# Mutations in a helical minibinder against Dnd system-associated protein 4

The target, Dnd system-associated protein 4 from Methanosarcinaceae, is represented by this sequence: MAVFTDDKYRIKRSKIYEDAMKDLINAQILKTYRDILVLSAAIGYANNRFRPIDKPAADGVLMQFFKSDDKNMMDLLAFIKTKDPTILFTADKYQYFEGYANGGFSILLKILDFVDMEDYASSVNRKETLISLYAHLITGDYVFDDDDFFE

The starting design is a minibinder of 93 residues: NEEVEWLEKLLEELLEDAKELEKEVDKIKNKEKRKQAKKFLKELMENIKKGMKRLRENRDDEEIFWEIVEVYMDLRAKFLILQIAVQIILDME

Backbone model:
């Protein structure tokens, strides 16, 4: 369980990804914004891709939608990034989870080859792509550099 | 010292979560996907135990503490991805 939790904090997501995240949920590839953000933060961390949010979407995801293990991950990411346990007692810690999720979501989109919902293959094809993502992340075979993500 | 105990608890919790996930892996009907998921989950659990052992044997070593923090995060990420993959496989069957 996290040492400190700001129950009123809303986990931010980048405005540029707002439509893509909505499309993933509408296509039932991932079920919730919480699922997207936690998976994206894991991907971002595993690939050492941290991107601070420049312009946040109008809404954020309420802290109450995150599980205890998610909040532990948020604490640990902040601790890893700062090497300072005092960060864990302030809401400033959440920016590190947000940055890794923001960086990782671009990787998730590239792996899914996600460009246009109207050309979108069936949700079965996208779920098979997520299983392939699992294989790449586990083996460490898939590495992105910064030049792959010009937007 | 409190930080070492905190990390130890996180590793123990991850190991218990991996044991619970094994029950879901056993429900996979596709033999190849079940075998692959079992193999990875076994490797994950072995790596958790190895990290716990290394931490316990070097409780006063700050460099090892930070090493195991990184190991935990890697294993946590892999566990989450496996958990999602297993759920997707089960939903498709």
């Amino acid at each position: 369980m996290a040492v400190f939790t700001d129950d009123k904090y809303r986990i931010k997501r980048s405005k540029i990804y707002e439509d893509a995240m909505k499309d993933l949920i509408n296509a039932q590839i991932l079920k919730t914004y919480r699922d997207i953000l936690v998976l994206s933060a894991a991907i971002g961390y595993a690939n050492n891709r941290f991107r601070p949010i420049d312009k946040p979407a109008a809404d954020g995801v309420l802290m109450q939608f995150f599980k205890s293990d998610d909040k532990n991950m948020m604490d640990l990411l902040a601790f890893i990034k700062t090497k300072d346990p005092t960060i864990l007692f302030t809401a400033d810690k959440y920016q590190y989870f947000e940055g890794y999720a923001n960086g990782g979501f671009s990787i998730l989109l590239k792996i899914l080859d996600f460009v246009d919902m109207e050309d979108y293959a069936s949700s079965v094809n996208r779920k098979e792509t997520l299983i392939s993502l699992y294989a790449h992340l586990i083996t460490g075979d898939y590495v992105f550099d910064d030049d792959d993500f010009f937007e | 010292n409190e930080e070492v105990e905190w990390l130890e608890k996180l590793l123990e919790e991850l190991l218990e979560d991996a044991k619970e996930l094994e029950k879901e892996v056993d429900k996979i009907k596709n033999k190849e996907k079940r075998k692959q998921a079992k193999k990875f989950l076994k490797e994950l659990m072995e790596n958790i135990k190895k990290g716990m052992k290394r931490l316990r044997e070097n409780r006063d070593d700050e460099e090892i503490f930070w090493e195991i923090v990184e190991v935990y995060m890697d294993l946590r990420a892999k566990f989450l991805i496996l958990q999602i993959a297993v759920q997707i496989i089960l939903d498709m069957e």

The site is mostly helical. The target offers a hydrophobic patch around Leu76, Phe79 and Ile80, a central surface around Val38, Leu39 and Ala42, and a further patch around Ile131, Tyr134 and Ile138, together with charged residues such as Lys31, Asp69 and Glu128. The binder's third helix runs across these surfaces, supported by its first and second helices.

All structures and binding effects described here come from computation, and none has been measured. A script chooses the mutations and applies them to the template, meaning the best design so far. Residues belong to the binder unless assigned to the target.

## Phe69, Leu78 and Phe81

Applied to the starting binder, phenylalanine in place of both Val69 and Ile81, with leucine in place of Lys78, is predicted to be highly detrimental to binding. In the template's third helix, Val69 meets target Leu76 and Ile80, Lys78 meets target Ile138, and Ile81 lies against target Leu39, Tyr134 and Leu137. The variant cannot be placed reliably, so crowding by the new rings is only a conjecture.

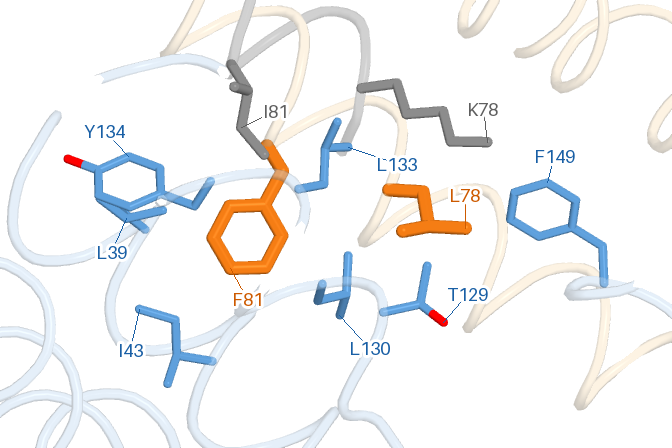
Phenylalanine in place of Ile81 and leucine in place of Lys78, with old side chains gray, new ones orange, and target residues, including Leu39 and Tyr134, blue. The close-ups each come from a single predicted structure, whose polar contacts are dashed; the text counts only contacts that most of the models share.

## Phe6, Phe82 and Glu92

With phenylalanine in place of both Trp6 and Leu82, and glutamate in place of Met92, the binder ends up with weaker predicted binding. Originally, Trp6 in the first helix rests on target Leu76, while in the third Leu82 meets target Tyr134 and Met92 grazes target Val124 and Lys127. The new complex is too uncertain to show which change matters.

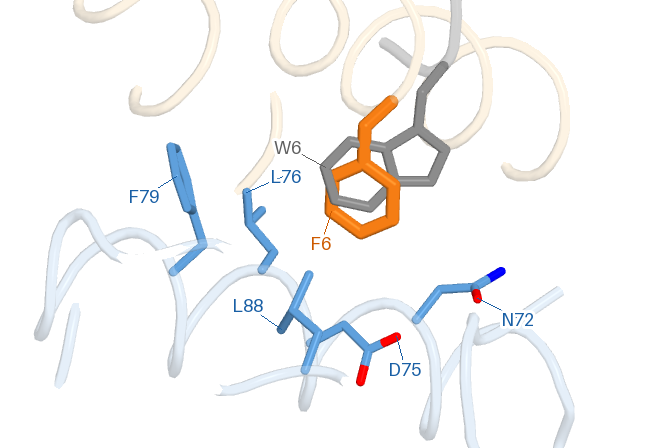
Phenylalanine in place of Trp6, near target Leu76, Phe79 and Leu88.

## Asp73 and Met80

With the template as the baseline, aspartate in place of Met73 plus methionine in place of Leu80 lowers computed affinity. The binder's Met73 sits among target Tyr45, Met73, Leu76 and Leu77, and Leu80 covers target Val38 and Leu39. No dependable arrangement emerges for the variant, although burying a carboxylate among hydrophobic side chains would probably be costly.

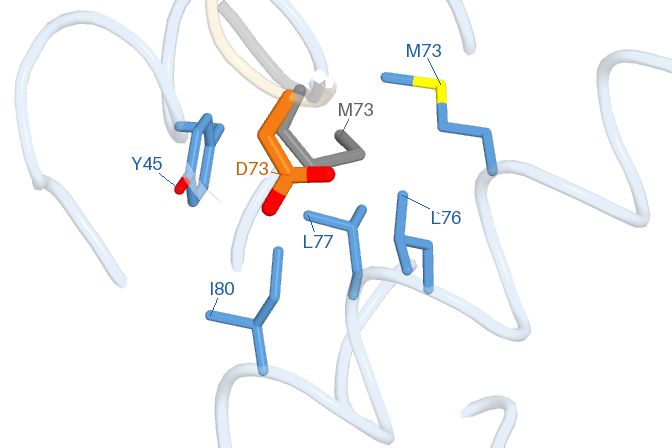
Aspartate in place of Met73, overlaid on the template's pose beside target Tyr45, Leu76 and Leu77.

## Lys32, Leu73 and Ala81

The design with lysine in place of Glu32, leucine in place of Met73 and alanine in place of Ile81 is predicted to perform better than the template. Position 32, in the second helix, has no lasting target contact in either form. Leu73 retains target Tyr45, Leu76 and Leu77 and exchanges target Met73 for Ile80. Ala81 leaves target Leu39 and only brushes target Tyr134, Leu137 and Ile138. Elsewhere, Trp6 gains target Leu88, while Phe40 and Leu82 lose target Tyr134.

Leucine may fill its pocket with less flexibility to surrender than methionine, and alanine may let the helix settle differently, but their effects are not separated. This design becomes the template, with all three mutations.

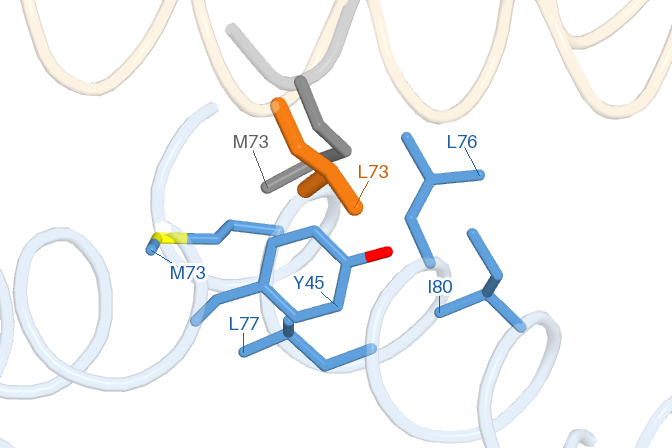
Leucine in place of Met73, among target Tyr45, Leu76, Leu77 and Ile80.

## Tyr81 and Ala92

With tyrosine in place of Ala81 and alanine in place of Met92, the modelled interface is plausibly less stable. Tyr81 reaches target Leu39, Ile43 and Leu137, but Ala92 gives up most of methionine's contact with target Lys127 and Glu128, and Leu82 loses target Ile138. The added packing apparently fails to offset these losses, or carries a cost of its own.

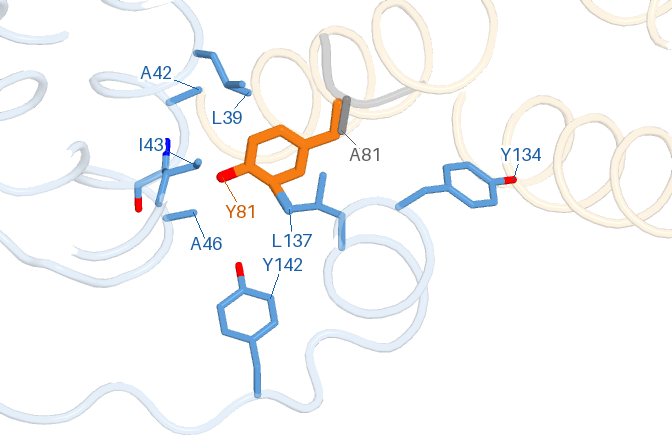
Tyrosine in place of Ala81, near target Leu39, Ile43 and Leu137.

## Ala80 and Glu83

Modelled in complex with the target, the variant with alanine in place of Leu80 and glutamate in place of Gln83 is seemingly a much stronger binder. Leu80 rested on target Val38, whereas alanine only skims target Val38 and Ala42. Gln83 had no consistent partner, but Glu83 forms salt bridges with target Arg34 and Lys67. The second helix also engages further: Lys33 meets target Ile131, Gln36 meets target Tyr134, and the Ala37 backbone hydrogen-bonds to that tyrosine. Glu70 loses its hydrogen bond to target Tyr45.

Charge complementarity is an attractive explanation, although reduced bulk at position 80 may contribute. Both mutations pass into the new template.

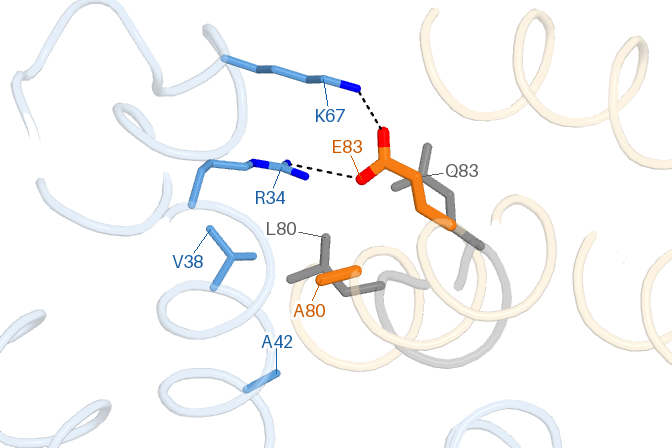
Alanine in place of Leu80 and glutamate in place of Gln83, with target Arg34, Val38, Ala42 and Lys67.

## His13 and Ile36

Applied to this template, histidine in place of Glu13 with isoleucine in place of Gln36 is predicted to be strongly detrimental to binding. His13, in the first helix, hydrogen-bonds to target Asp69, replacing glutamate's bonds to target Ser68 and Asn72. Ile36 does not hold target Tyr134, and the neighbouring Ala37 backbone bond disappears. Disturbances along both helices may share responsibility.

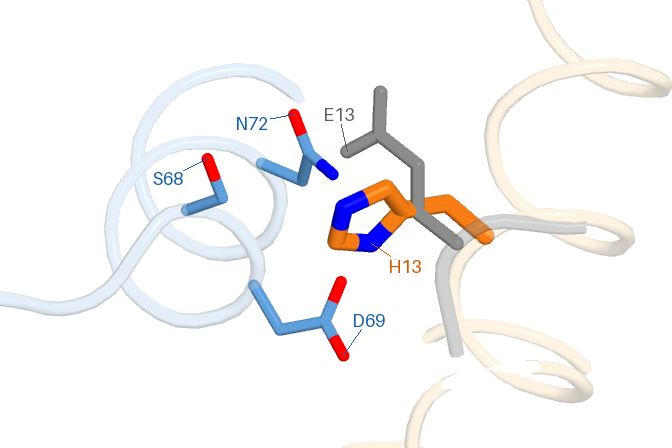
Histidine in place of Glu13, beside target Ser68, Asp69 and Asn72.

## Tyr3 and Val73

As for tyrosine in place of Glu3 and valine in place of Leu73, the design ends up binding worse in the prediction. Near the binder's amino terminus, Tyr3 keeps target Met1 but trades target Phe79 for Pro85. Val73 retains most of leucine's partners but misses target Met73, and Trp66 loses target Ile80. Valine, which is shorter and less suited to helices, may fill the pocket less well.

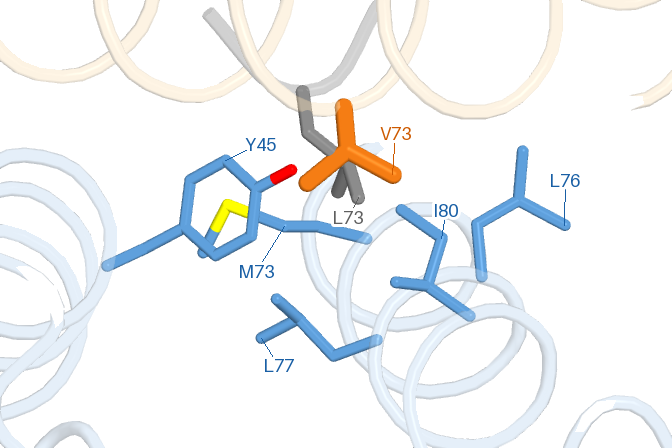
Valine in place of Leu73, among target Tyr45, Met73, Leu76 and Ile80.

## Met6 and Asn16

Relative to the template, methionine in place of Trp6 with asparagine in place of Glu16 sharply lowers predicted affinity. Trp6 spreads across target Met1, Val3, Asp75, Leu76, Phe79 and Leu88, of which methionine keeps only Met1. Position 16 has no persistent contact before or after, so losing the broad indole ring is the likelier cause.

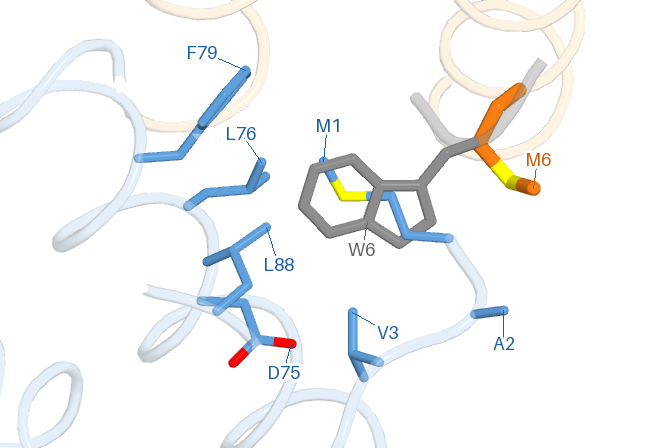
Methionine in place of Trp6, near target Met1, Val3, Phe79 and Leu88.

## Met6 and Gly77

The form with methionine in place of Trp6 and glycine in place of Ala77 is expected to perform worse than the template. Here Met6 merely grazes target Leu76, and Gly77 loosens alanine's contact with target Ala42. Glycine may also destabilize the third helix. The recurrence of Met6 in a poorer design supports a role for tryptophan without isolating it.

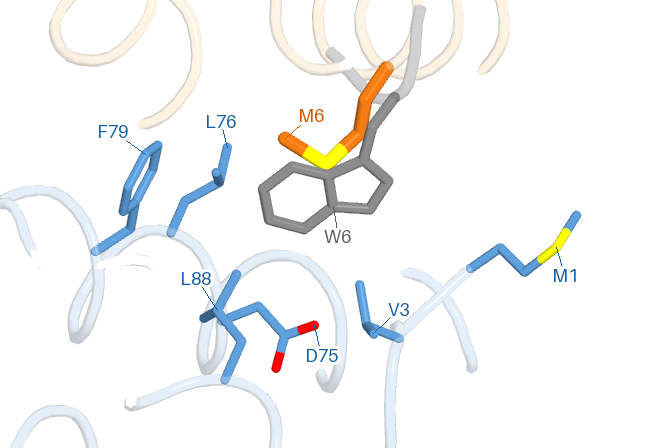
Methionine in place of Trp6, with target Asp75, Leu76 and Phe79.

## Leu13 and Tyr85

With leucine in place of Glu13 and tyrosine in place of Ala85, the computed interface is plausibly less stable. Leucine cannot reproduce the hydrogen bonds to target Ser68 and Asn72. Tyr85 keeps alanine's partners, target Ile131 and Tyr134, and adds target Ala135 and Ile138, but Gln36, Ala37 and Phe40 all lose target Tyr134. The larger ring may gain its contacts at the second helix's expense.

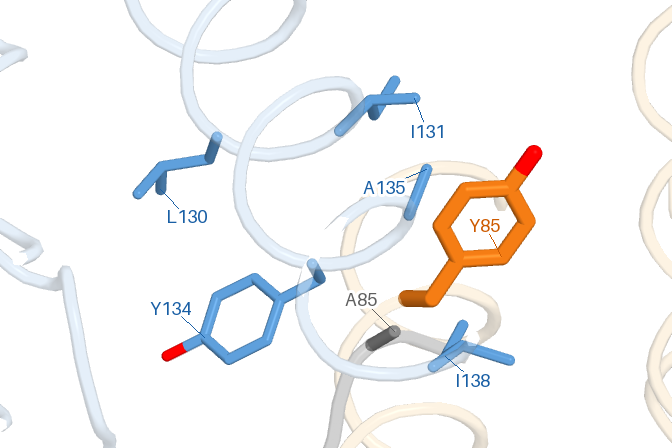
Tyrosine in place of Ala85, beside target Ile131, Tyr134, Ala135 and Ile138.

## Lys13 and Asn91

The variant with lysine in place of Glu13 and asparagine in place of Asp91 is, as modelled, a much weaker binder. Lys13 turns a like-charge encounter with target Asp69 into a salt bridge, but forfeits glutamate's hydrogen bonds. At the end of the third helix, neutral Asn91 loses the salt bridge to target Lys31. Trp6 also loses target Val3, Phe79 and Leu88. Resolving a local repulsion appears insufficient to repay these losses.

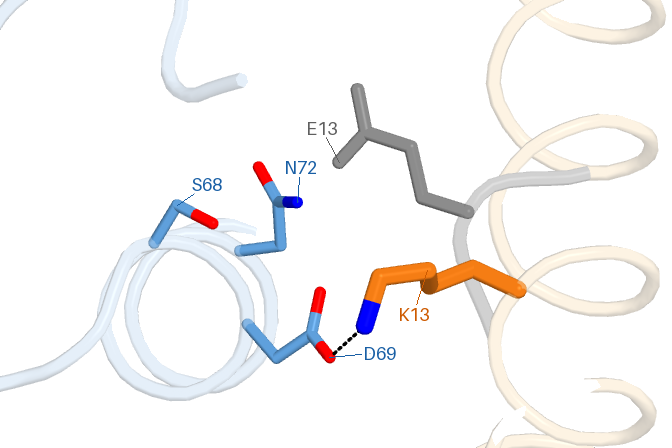
Lysine in place of Glu13, near target Ser68, Asp69 and Asn72.

## Asn36, Gln73 and Tyr92

Together, asparagine in place of Gln36, glutamine in place of Leu73 and tyrosine in place of Met92 are predicted to be very detrimental to binding. The shorter Asn36 loses target Tyr134, while Gln73 loses target Met73 and Leu76, its polar amide probably ill suited to this pocket. Tyr92 keeps target Lys127 and adds a hydrogen bond to the backbone of target Gln28, but Lys33 loses its salt bridge to target Glu128.

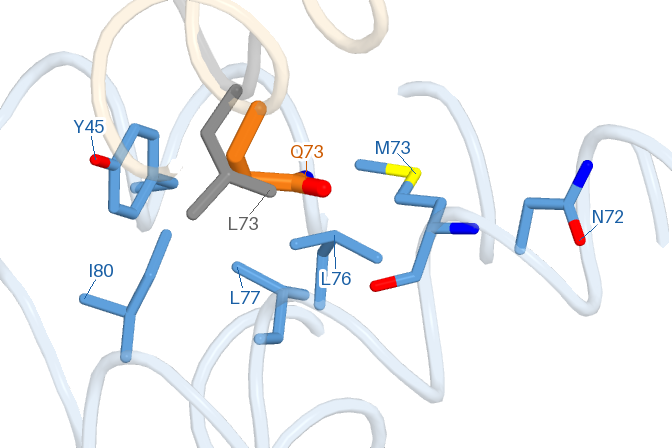
Glutamine in place of Leu73, among target Tyr45, Met73, Leu76 and Leu77.

## Phe66 and Met84

Given phenylalanine in place of Trp66 and methionine in place of Ile84, the binder ends up with far weaker computed binding. Phe66 retains target Phe79 and Lys83 but loses target Ile80. Met84 keeps target Asp35 and Leu39 and adds target Tyr134. Trp6 again sheds contacts, including target Phe79, suggesting that the two tryptophans may support each other around that ring.

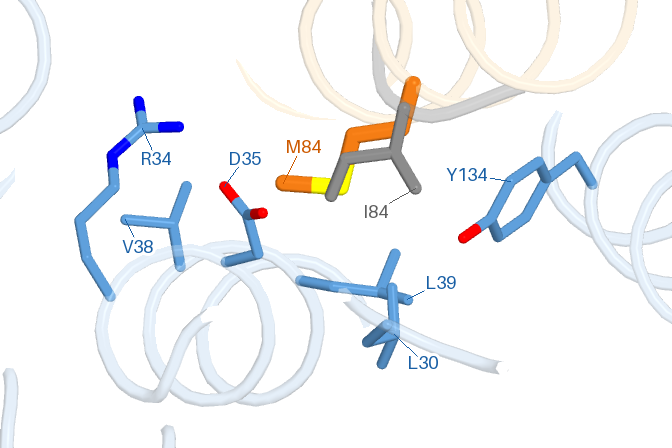
Methionine in place of Ile84, beside target Asp35, Leu39 and Tyr134.

## Asp7 and Lys69

Compared with the template, aspartate in place of Leu7 plus lysine in place of Val69 greatly lowers expected affinity. Asp7 loses leucine's faint contact with target Leu76, while Lys69 keeps that residue and trades target Ile80 for Phe79. Trp6 loses target Met1, Val3 and Asp75. Both mutations bring charge near a hydrophobic patch, where shedding water is probably expensive.

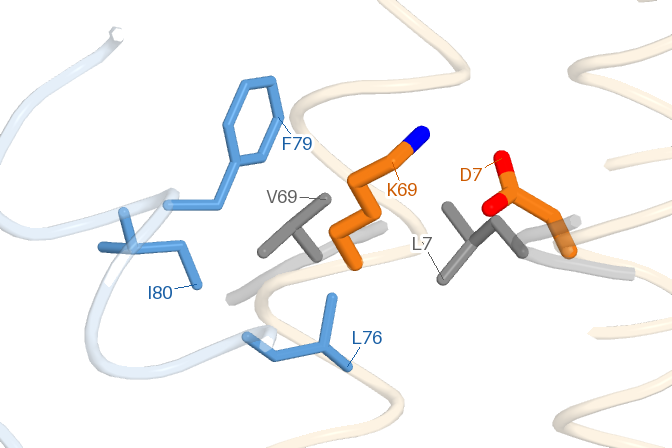
Lysine in place of Val69 and aspartate in place of Leu7, with target Leu76, Phe79 and Ile80.

## Thr70 and Phe85

The form with threonine in place of Glu70 and phenylalanine in place of Ala85 is predicted to perform far worse than the template. Thr70 retains only a trace of glutamate's packing against target Ile80. Phe85 keeps target Tyr134 but leaves target Ile131 for Leu39 and Leu130, and Gln36 loses target Tyr134. As with tyrosine, a ring at position 85 may disturb its neighbours.

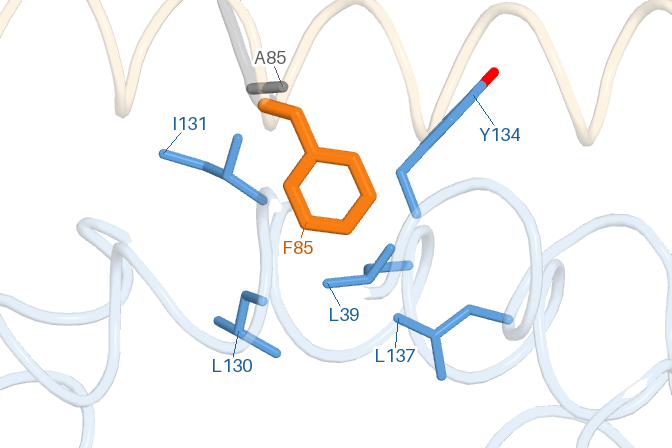
Phenylalanine in place of Ala85, near target Leu39, Leu130 and Tyr134.

## Phe6 and Leu69

With phenylalanine in place of Trp6 and leucine in place of Val69, the predicted interface is plausibly much less stable. Both original residues contact target Leu76, and the mutations shrink one while enlarging the other. The variant has no trustworthy placement, so its contacts cannot explain the result.

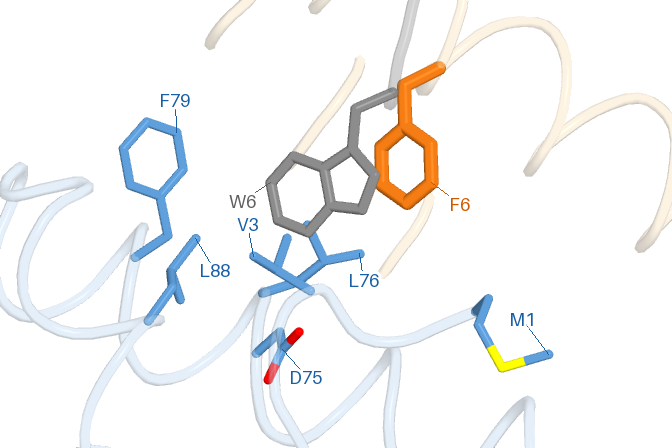
Phenylalanine in place of Trp6, with target Met1, Leu76, Phe79 and Leu88.

## The resulting design and the target's preferences

The best design overall carries Lys32, Leu73 and Ala81 together with Ala80 and Glu83. It is predicted to bind far better than the starting design, through a confidently modelled interface.

Its sequence is: NEEVEWLEKLLEELLEDAKELEKEVDKIKNKKKRKQAKKFLKELMENIKKGMKRLRENRDDEEIFWEIVEVYLDLRAKFAALEIAVQIILDME

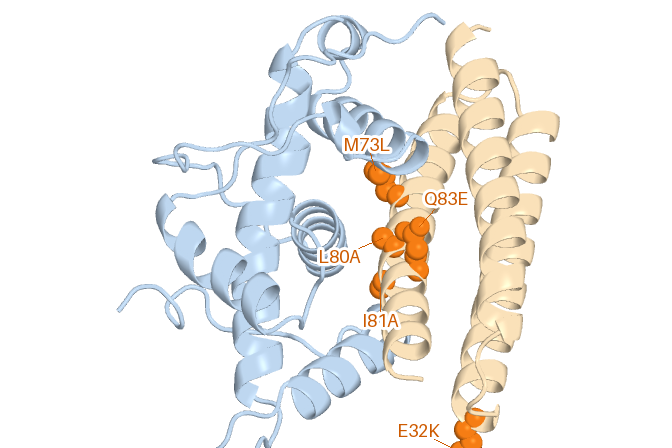
The whole final complex, with the target pale blue, the binder pale orange, and side chains that differ from the start as orange spheres.

Because every design combines mutations, preferences at single positions remain inferences. The predictions favor covering the target's Leu76, Phe79 and Ile80 patch with tryptophans at binder positions 6 and 66, a compact valine at 69 and leucine at 73. Further along the third helix they favor alanines at 77, 80, 81 and 85, which may leave room for Gln36, Ala37 and Phe40 to approach target Tyr134. Ile84, Ile88 and Ile89 continue the hydrophobic face.

Around this core, the predictions favor well-placed polar groups: glutamate at 83 for target Arg34 and Lys67, aspartate at 91 for target Lys31, lysine at 33 for target Glu128, and glutamate at 13 for target Ser68 and Asn72, despite the nearby target Asp69. They disfavor designs that shrink either tryptophan, put polar or shorter side chains at 73, add bulk or charge at 69, or introduce aromatic rings at 81 or 85, even where the new side chain gains contacts of its own.